# Nanobody substitutions at a helical face of a hemerythrin-like protein

The site on this hemerythrin-like domain-containing protein from Betaproteobacteria poses a problem of mixed chemistry. Its helices present leucine, valine and tryptophan beside glutamate and arginine, so a binder must cover nonpolar surface while accommodating charges of both signs. Structures and outcomes alike come from computation, with no assay behind them.

Target sequence: MSALTWNEALAVDQPHIDATHREFVQLLGGVEAALESALEGDTATLGRALDDFITHSEAHFAQEDAWMLRVGFGAGHCHGTEHAQVLELMHEVRRRLQAQGDVQVVRQLVPALAQWFPIHAGSLDAGLAEAMRARGFDPDTGQMLKPPEAD

Starting nanobody sequence: QVQLQESGGGLVQAGGSLRLSCAASGRISIFSPYGWFRQAPGKEREFVAAIGWNPDSIKYVDSVKGRFTISRDNSKNTVYLEMNSLKPEDTAVYYCGADPVPVENLADPNDYNYWGQGTQVTVSS

Predicted structure:
């Protein structure tokens, strides 16, 4: 049974965010599946799955952080702070797996992120998606119908 | 990499109350679990209460349920233990444990890599 599966309650009705969030869910499931192989002795598959998930998350969070700035949120907004904390957690877990073979810390990462992600998406990413819609921001062209006022 | 500082201990009469605090600094985040453990002279360190990152990960030892409440304030990186209806058997040094990553067993002291120096709680009869 997967700790996190895609469902429409996770959608924030912004196609680019929703596509990236589906990939996040899929890659987290890949880490979870690779944990079963690691418990049977195949830790190389787990390392690759974790690396793929972290690389995707780095790009995912960087893209959302950039969109936050474009639509008028400040650089110190709690959304970006939460992204940094999650990345630091992921990097520490990868370090312990690589240095110590600590499969158990990866096993604990999965349910933590599965519980975190819907809360984060439903609040902070939903707020980003709403701001993008309100501004008429098109991520494909970079055009924005209603740029934020200068403060 | 993680530093923990307990405070709030002291001498109190049976039936009284104390509030312990554990302030964390360093590589700590919203995902970090915290545990309160206590140790009486000549005994092993005993689990008291722990809190993980979400509300479903609060645990208490049976002897303190209904009397102690653990909570956390992530904006201050601080965890609290409200201790009410104190009994002489609660007398111990109370230690705060934490880790930068989630732990497998919140009640197992071996799952925590960082510890404070402890604060004495003495409950007189």
């Amino acid at each position: 049974m997967s700790a996190l599966t895609w469902n429409e309650a996770l959608a924030v009705d912004q196609p680019h965010i929703d596509a990236t969030h589906r990939e996040f869910v899929q890659l987290l499931g890949g880490v979870e599946a690779a944990l079963e192989s690691a418990l049977e002795g195949d830790t190389a598959t787990l390392g690759r799955a974790l690396d793929d998930f972290i690389t995707h998350s780095e790009a995912h969070f960087a893209q959302e952080d950039a969109w936050m700035l474009r639509v008028g949120f400040g650089a110190g907004h709690c959304h970006g702070t939460e992204h940094a904390q999650v990345l630091e957690l992921m990097h520490e877990v990868r370090r312990r797996l690589q240095a110590q073979g600590d499969v158990q810390v990866v096993r604990q990462l999965v349910p933590a992120l599965a519980q975190w992600f819907p809360i984060h998406a439903g609040s902070l990413d939903a707020g980003l998606a709403e701001a993008m819609r309100a501004r008429g921001f098109d991520p494909d062209t970079g055009q924005m119908l209603k740029p934020p006022e200068a403060d | 990499q993680v530093q923990l500082q307990e405070s709030g201990g002291g001498l109190v009469q049976a039936g009284g109350s104390l509030r312990l605090s554990c302030a964390a600094s360093g590589r700590i985040s919203i995902f970090s679990p915290y545990g309160w453990f206590r140790q009486a002279p000549g005994k092993e360190r005993e689990f008291v209460a722990a809190i993980g990152w979400n509300p479903d990960s609060i645990k208490y030892v049976d002897s303190v349920k209904g009397r102690f409440t653990i909570s956390r304030d992530n904006s201050k990186n601080t965890v609290y233990l409200e201790m009410n209806s104190l009994k002489p058997e609660d007398t111990a040094v109370y230690y705060c444990g934490a880790d930068p990553v989630p732990v497998e067993n919140l009640a197992d002291p071996n799952d925590y890599n960082y510890w404070g120096q402890g604060t004495q709680v003495t409950v007189s009869s």

Numbering is sequential along each chain. All substitutions are in the nanobody, and each design is compared with the reference, the best design up to that point.

## 1. N54S

With N54S, the nanobody is predicted to bind about as tightly as the reference. N54, in CDR2, hydrogen-bonds to target Q115, whereas the shorter serine only grazes it. That bond appears dispensable, and the reference stands.

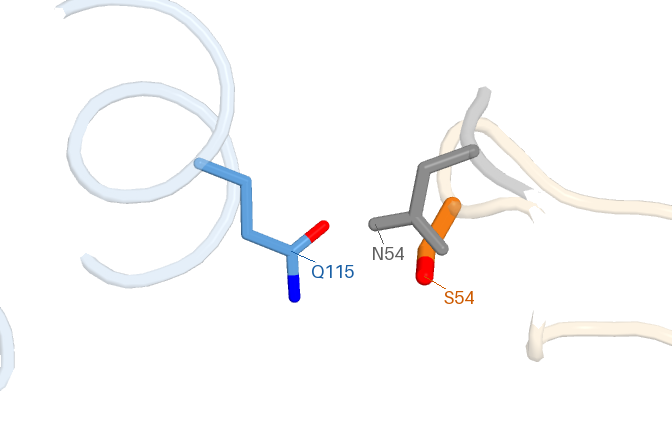
N54S beside target Q115, with the old side chain gray, the new one orange and target residues blue. These views use one predicted model apiece and draw its polar contacts as dashes; the text counts only contacts that most of the models share.

## 2. N54S + D56Q + P100V

N54S + D56Q + P100V is expected to strengthen the complex. In CDR3, P100 only brushes target L89 and R96, while valine packs against target E92. S54 again gives up the hydrogen bond, and CDR2 position 56 makes no lasting contact in either form. The new packing is a plausible cause, but P100V is not separated from its companions. All three carry forward.

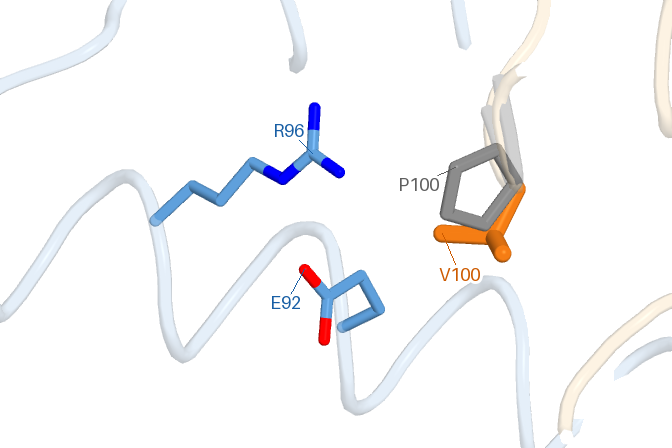
P100V with target E92 and R96.

## 3. V100Y

For V100Y, the predicted binding verdict is strongly unfavorable. Tyrosine extends the contact from target E92 to E88 and L89, but binder S29 loses its packing on target Q85. The ring may be too bulky to fit without displacing CDR1. Valine stays.

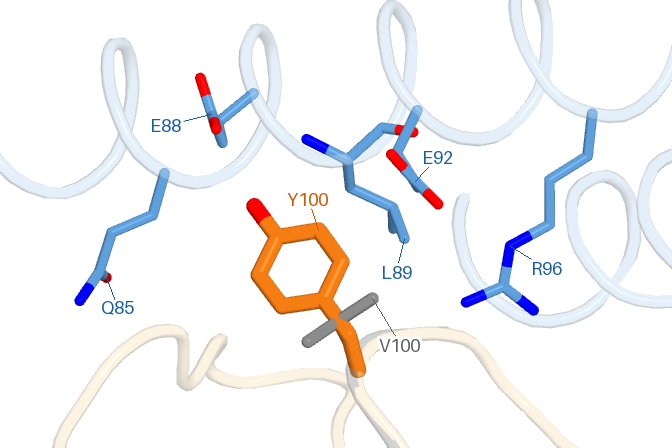
V100Y with target Q85, E88, L89, E92 and R96.

## 4. R27K

R27K leaves predicted binding about level with the reference. In CDR1, R27 forms a salt bridge with target E88 while lying near the like charge of target R95. Lysine keeps the bridge without that close approach, and binder W53 gains packing on target A112. Either cation seems adequate, and arginine is retained.

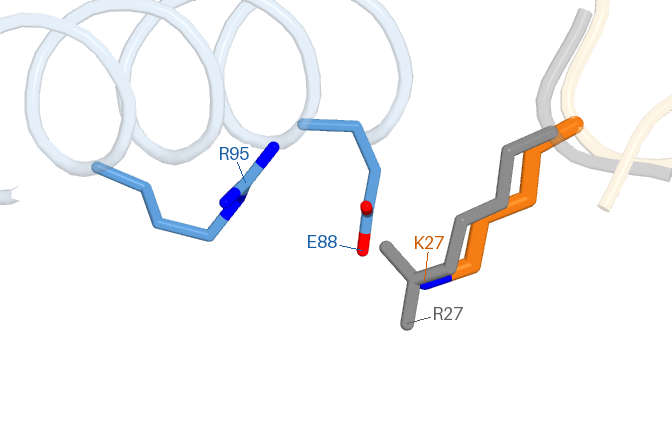
R27K with target E88 and R95.

## 5. S29T

S29T is expected to give a stronger complex. Serine at this CDR1 position packs on target Q85, and threonine reaches target E88 as well. The added methyl group probably fills a little space along the helix while preserving a hydroxyl suited to these polar neighbors. This design becomes the reference.

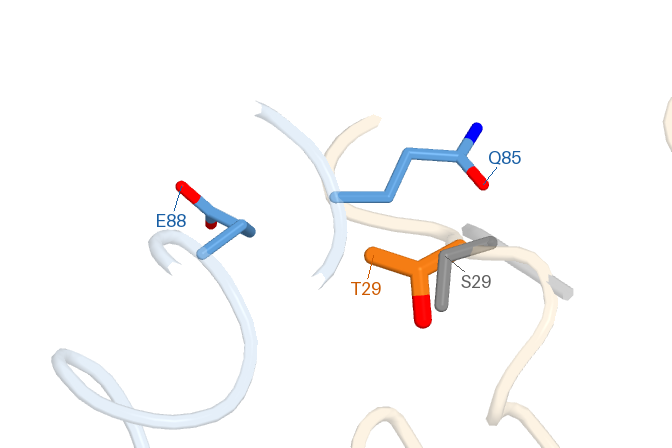
S29T with target Q85 and E88.

## 6. R27K

For R27K on the new reference, the computed verdict is neutral. Arginine now bridges both target E88 and E92, still close to target R95. Lysine packs against E88 and pairs with it alone, so a single salt bridge appears sufficient. R27 remains.

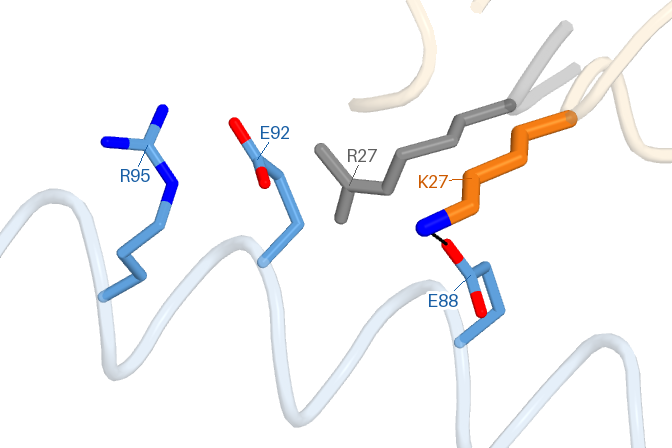
R27K with target E88, E92 and R95.

## 7. P102E

With P102E, the nanobody is predicted to bind far more loosely. P102, in CDR3, lightly touches target L89, Q108 and A112, and the variant has no reliable modelled pose. Glutamate may be costly beside this largely nonpolar patch, or the loop may need proline's rigidity. Proline is kept.

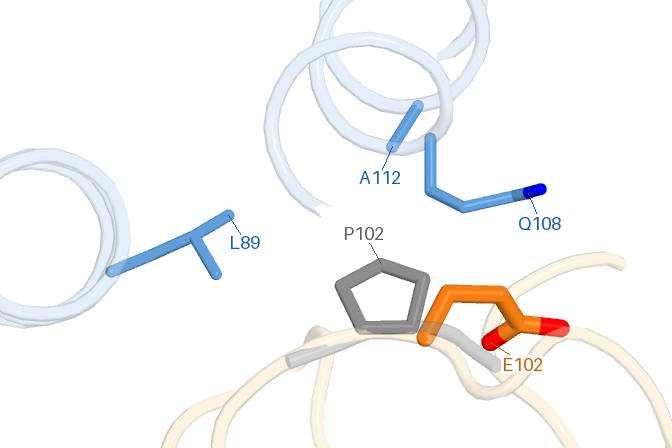
P102E with target L89, Q108 and A112.

## 8. W53L

W53L is expected to leave the complex about as stable. The CDR2 tryptophan lies against target A112, Q115 and W116, while leucine only skims the first two. Despite its breadth, the indole contact seems to contribute little. The reference is unchanged.

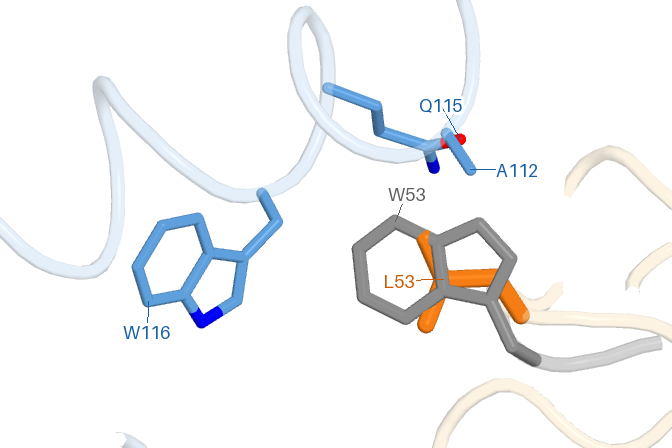
W53L with target A112, Q115 and W116.

## 9. N113I

For N113I, the predicted effect on binding is neutral. Asparagine and isoleucine at this CDR3 position both make only glancing contact with target R96, so the added hydrophobicity probably finds little to cover. The substitution is not adopted.

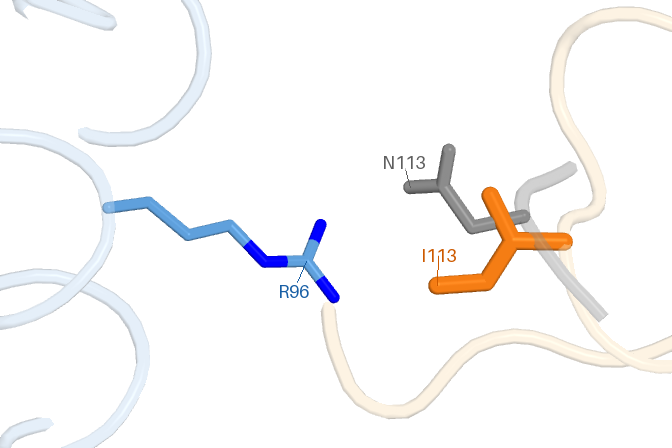
N113I with target R96.

## 10. R27K + D99R + Y114L

R27K + D99R + Y114L makes predicted binding much looser, and the variant cannot be placed with confidence. In the reference, binder R27 pairs with target E88 and E92, CDR3 residue D99 pairs with target R96, and binder Y114 has no stable contact. Since R27K alone is tolerated, suspicion falls on D99R, which would set two positive charges together, although Y114L could also contribute. None is kept.

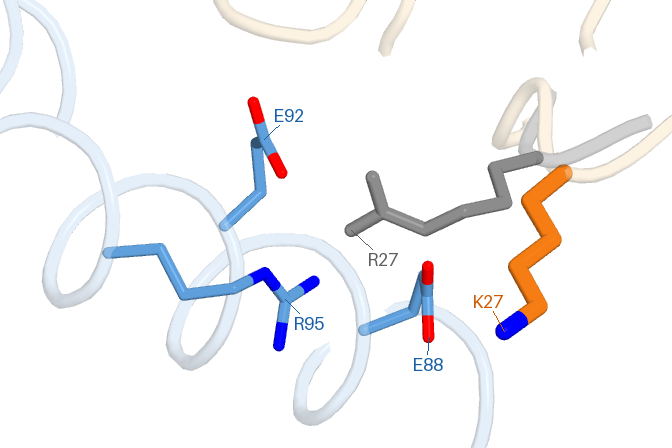
R27K with target E88, E92 and R95, with the variant laid onto the earlier design's pose.

## 11. D99G

D99G is expected to weaken the complex. Glycine removes the salt bridge to target R96. Binder P102 gains packing on target L89 and A112, but binder R27 and V101 both lose their hold on target E92. The aspartate plausibly helps position the loops as well as supplying charge, and it stays.

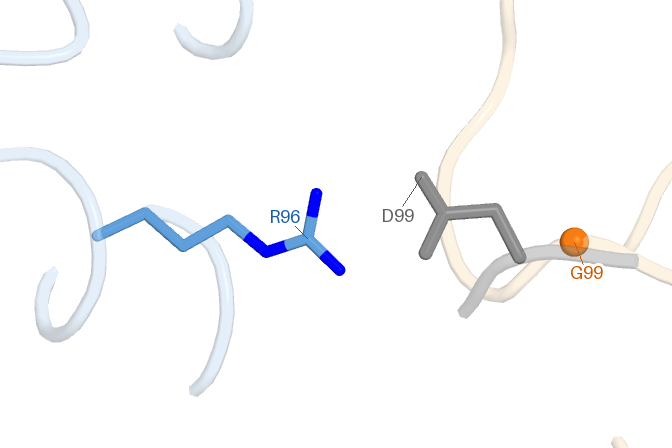
D99G with target R96.

## 12. T29S + F31V + Y114N

For T29S + F31V + Y114N, the computed verdict is strongly unfavorable, with no dependable pose. T29S reverses an earlier gain at target Q85 and E88, and binder Y114 has no lasting contact to lose. F31V shrinks the CDR1 ring that packs on target V86, L89, L113 and W116. Leaving that hydrophobic patch unfilled is a likely cause, but the effects cannot be separated. The reference holds.

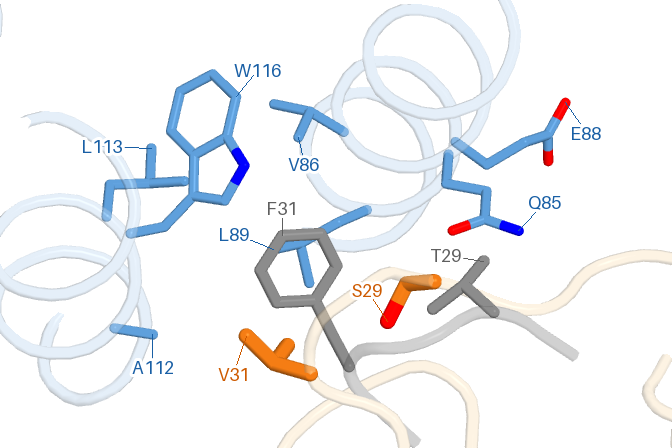
F31V and T29S with target Q85, V86, E88, L89, A112, L113 and W116.

## 13. D99Y

With D99Y, the nanobody is predicted to bind much more loosely, and no convincing pose emerges. Tyrosine cannot replace the salt bridge to target R96. The loss exceeds that with glycine, suggesting that bulk adds to the cost of removing the charge. D99 is retained.

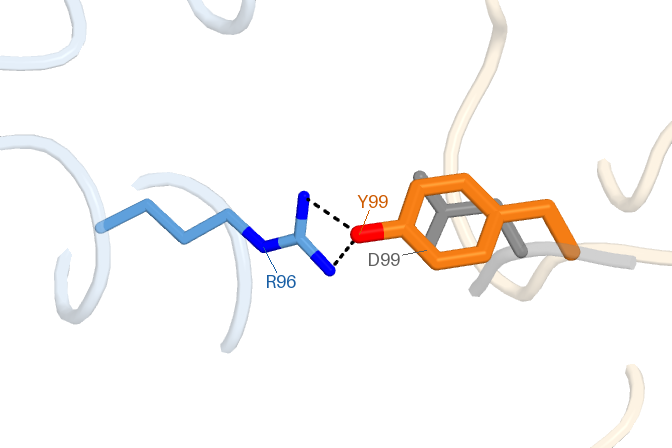
D99Y with target R96.

## 14. R27F

R27F is expected to give a weaker complex. Phenylalanine packs on target E88 but forfeits the salt bridges to E88 and E92. Given that lysine is tolerated, positive charge appears to be what this position needs. Arginine stays.

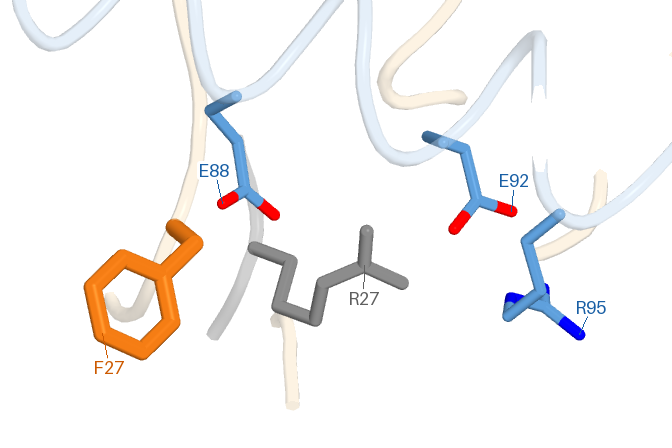
R27F with target E88, E92 and R95.

## 15. W53A

For W53A, the predicted binding verdict is neutral. Alanine gives up the packing on target A112, Q115 and W116 and makes no persistent contact of its own. As with leucine, this suggests that the interface depends little on the side chain here. The reference keeps W53.

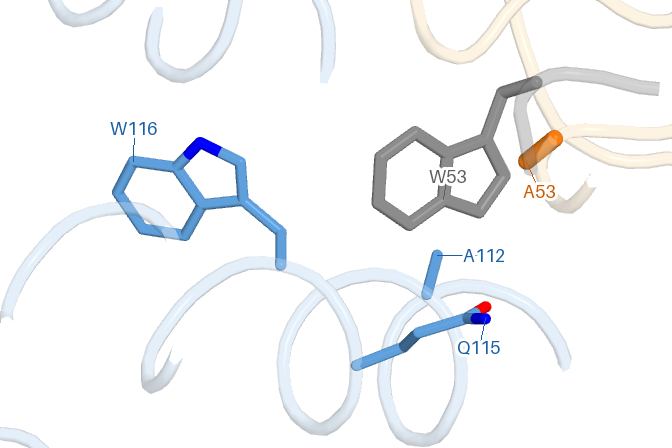
W53A with target A112, Q115 and W116.

## 16. V100L

With V100L, the nanobody is predicted to bind more tightly. Both residues pack on target E92, so the contacts alone do not explain the gain. Leucine may fit the glutamate's aliphatic stem better while avoiding the bulk of tyrosine. This design becomes the reference.

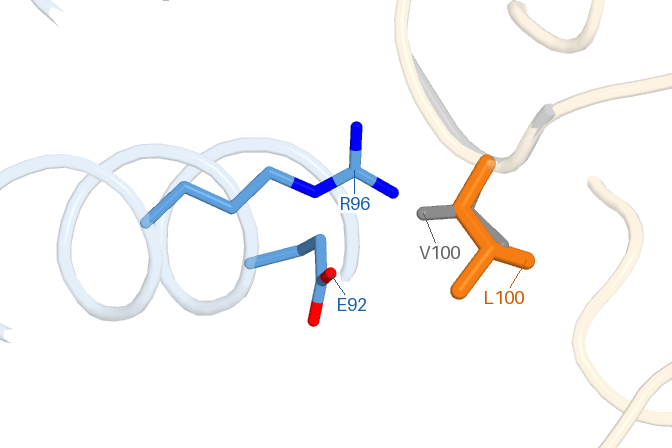
V100L with target E92 and R96.

## 17. W53L

W53L on this reference is expected to leave the complex essentially unchanged. Leucine packs on target Q115 but gives up tryptophan's contacts with target A112 and W116, again at no apparent cost. It is not carried forward.

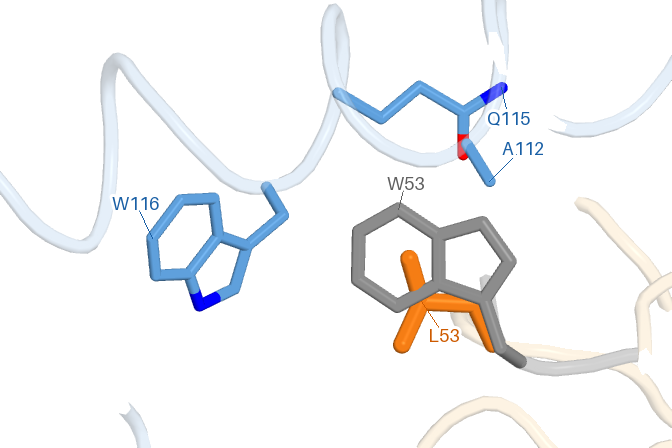
W53L with target A112, Q115 and W116.

## The final design and what the target favors

Design 16 is the best overall, carrying S29T + N54S + D56Q + P100L relative to the start. Its predicted binding is far better than that of the starting nanobody, although confidence in the modelled interface is only moderate.

Final nanobody sequence: QVQLQESGGGLVQAGGSLRLSCAASGRITIFSPYGWFRQAPGKEREFVAAIGWSPQSIKYVDSVKGRFTISRDNSKNTVYLEMNSLKPEDTAVYYCGADLVPVENLADPNDYNYWGQGTQVTVSS

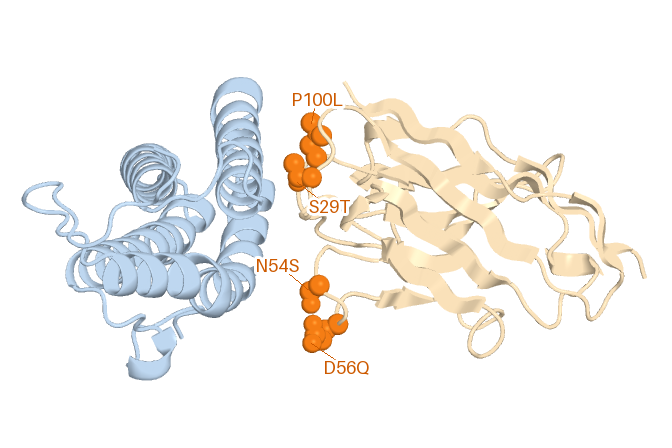
The final complex, with the target pale blue, the binder pale orange and side chains that differ from the start as orange spheres.

The predictions favor a hydrophobic center flanked by complementary charges. Binder F31 covers target V86, L89, L113 and W116, while binder V101 packs on target L89, E92, V93, R96 and V105. Neither is varied alone, so the case for an aromatic at 31 and an aliphatic at 101 rests mainly on their contacts. Binder position 27 needs arginine or lysine facing target E88, and position 99 does best with aspartate facing target R96.

Modest additions of bulk are favored nearby, with threonine at binder position 29 against target Q85 and E88, and leucine at 100 against target E92. Binder positions 53, 54 and 113 tolerate the replacements tried. The predictions argue against removing either charge, placing tyrosine at 99 or 100, or exchanging P102 for glutamate.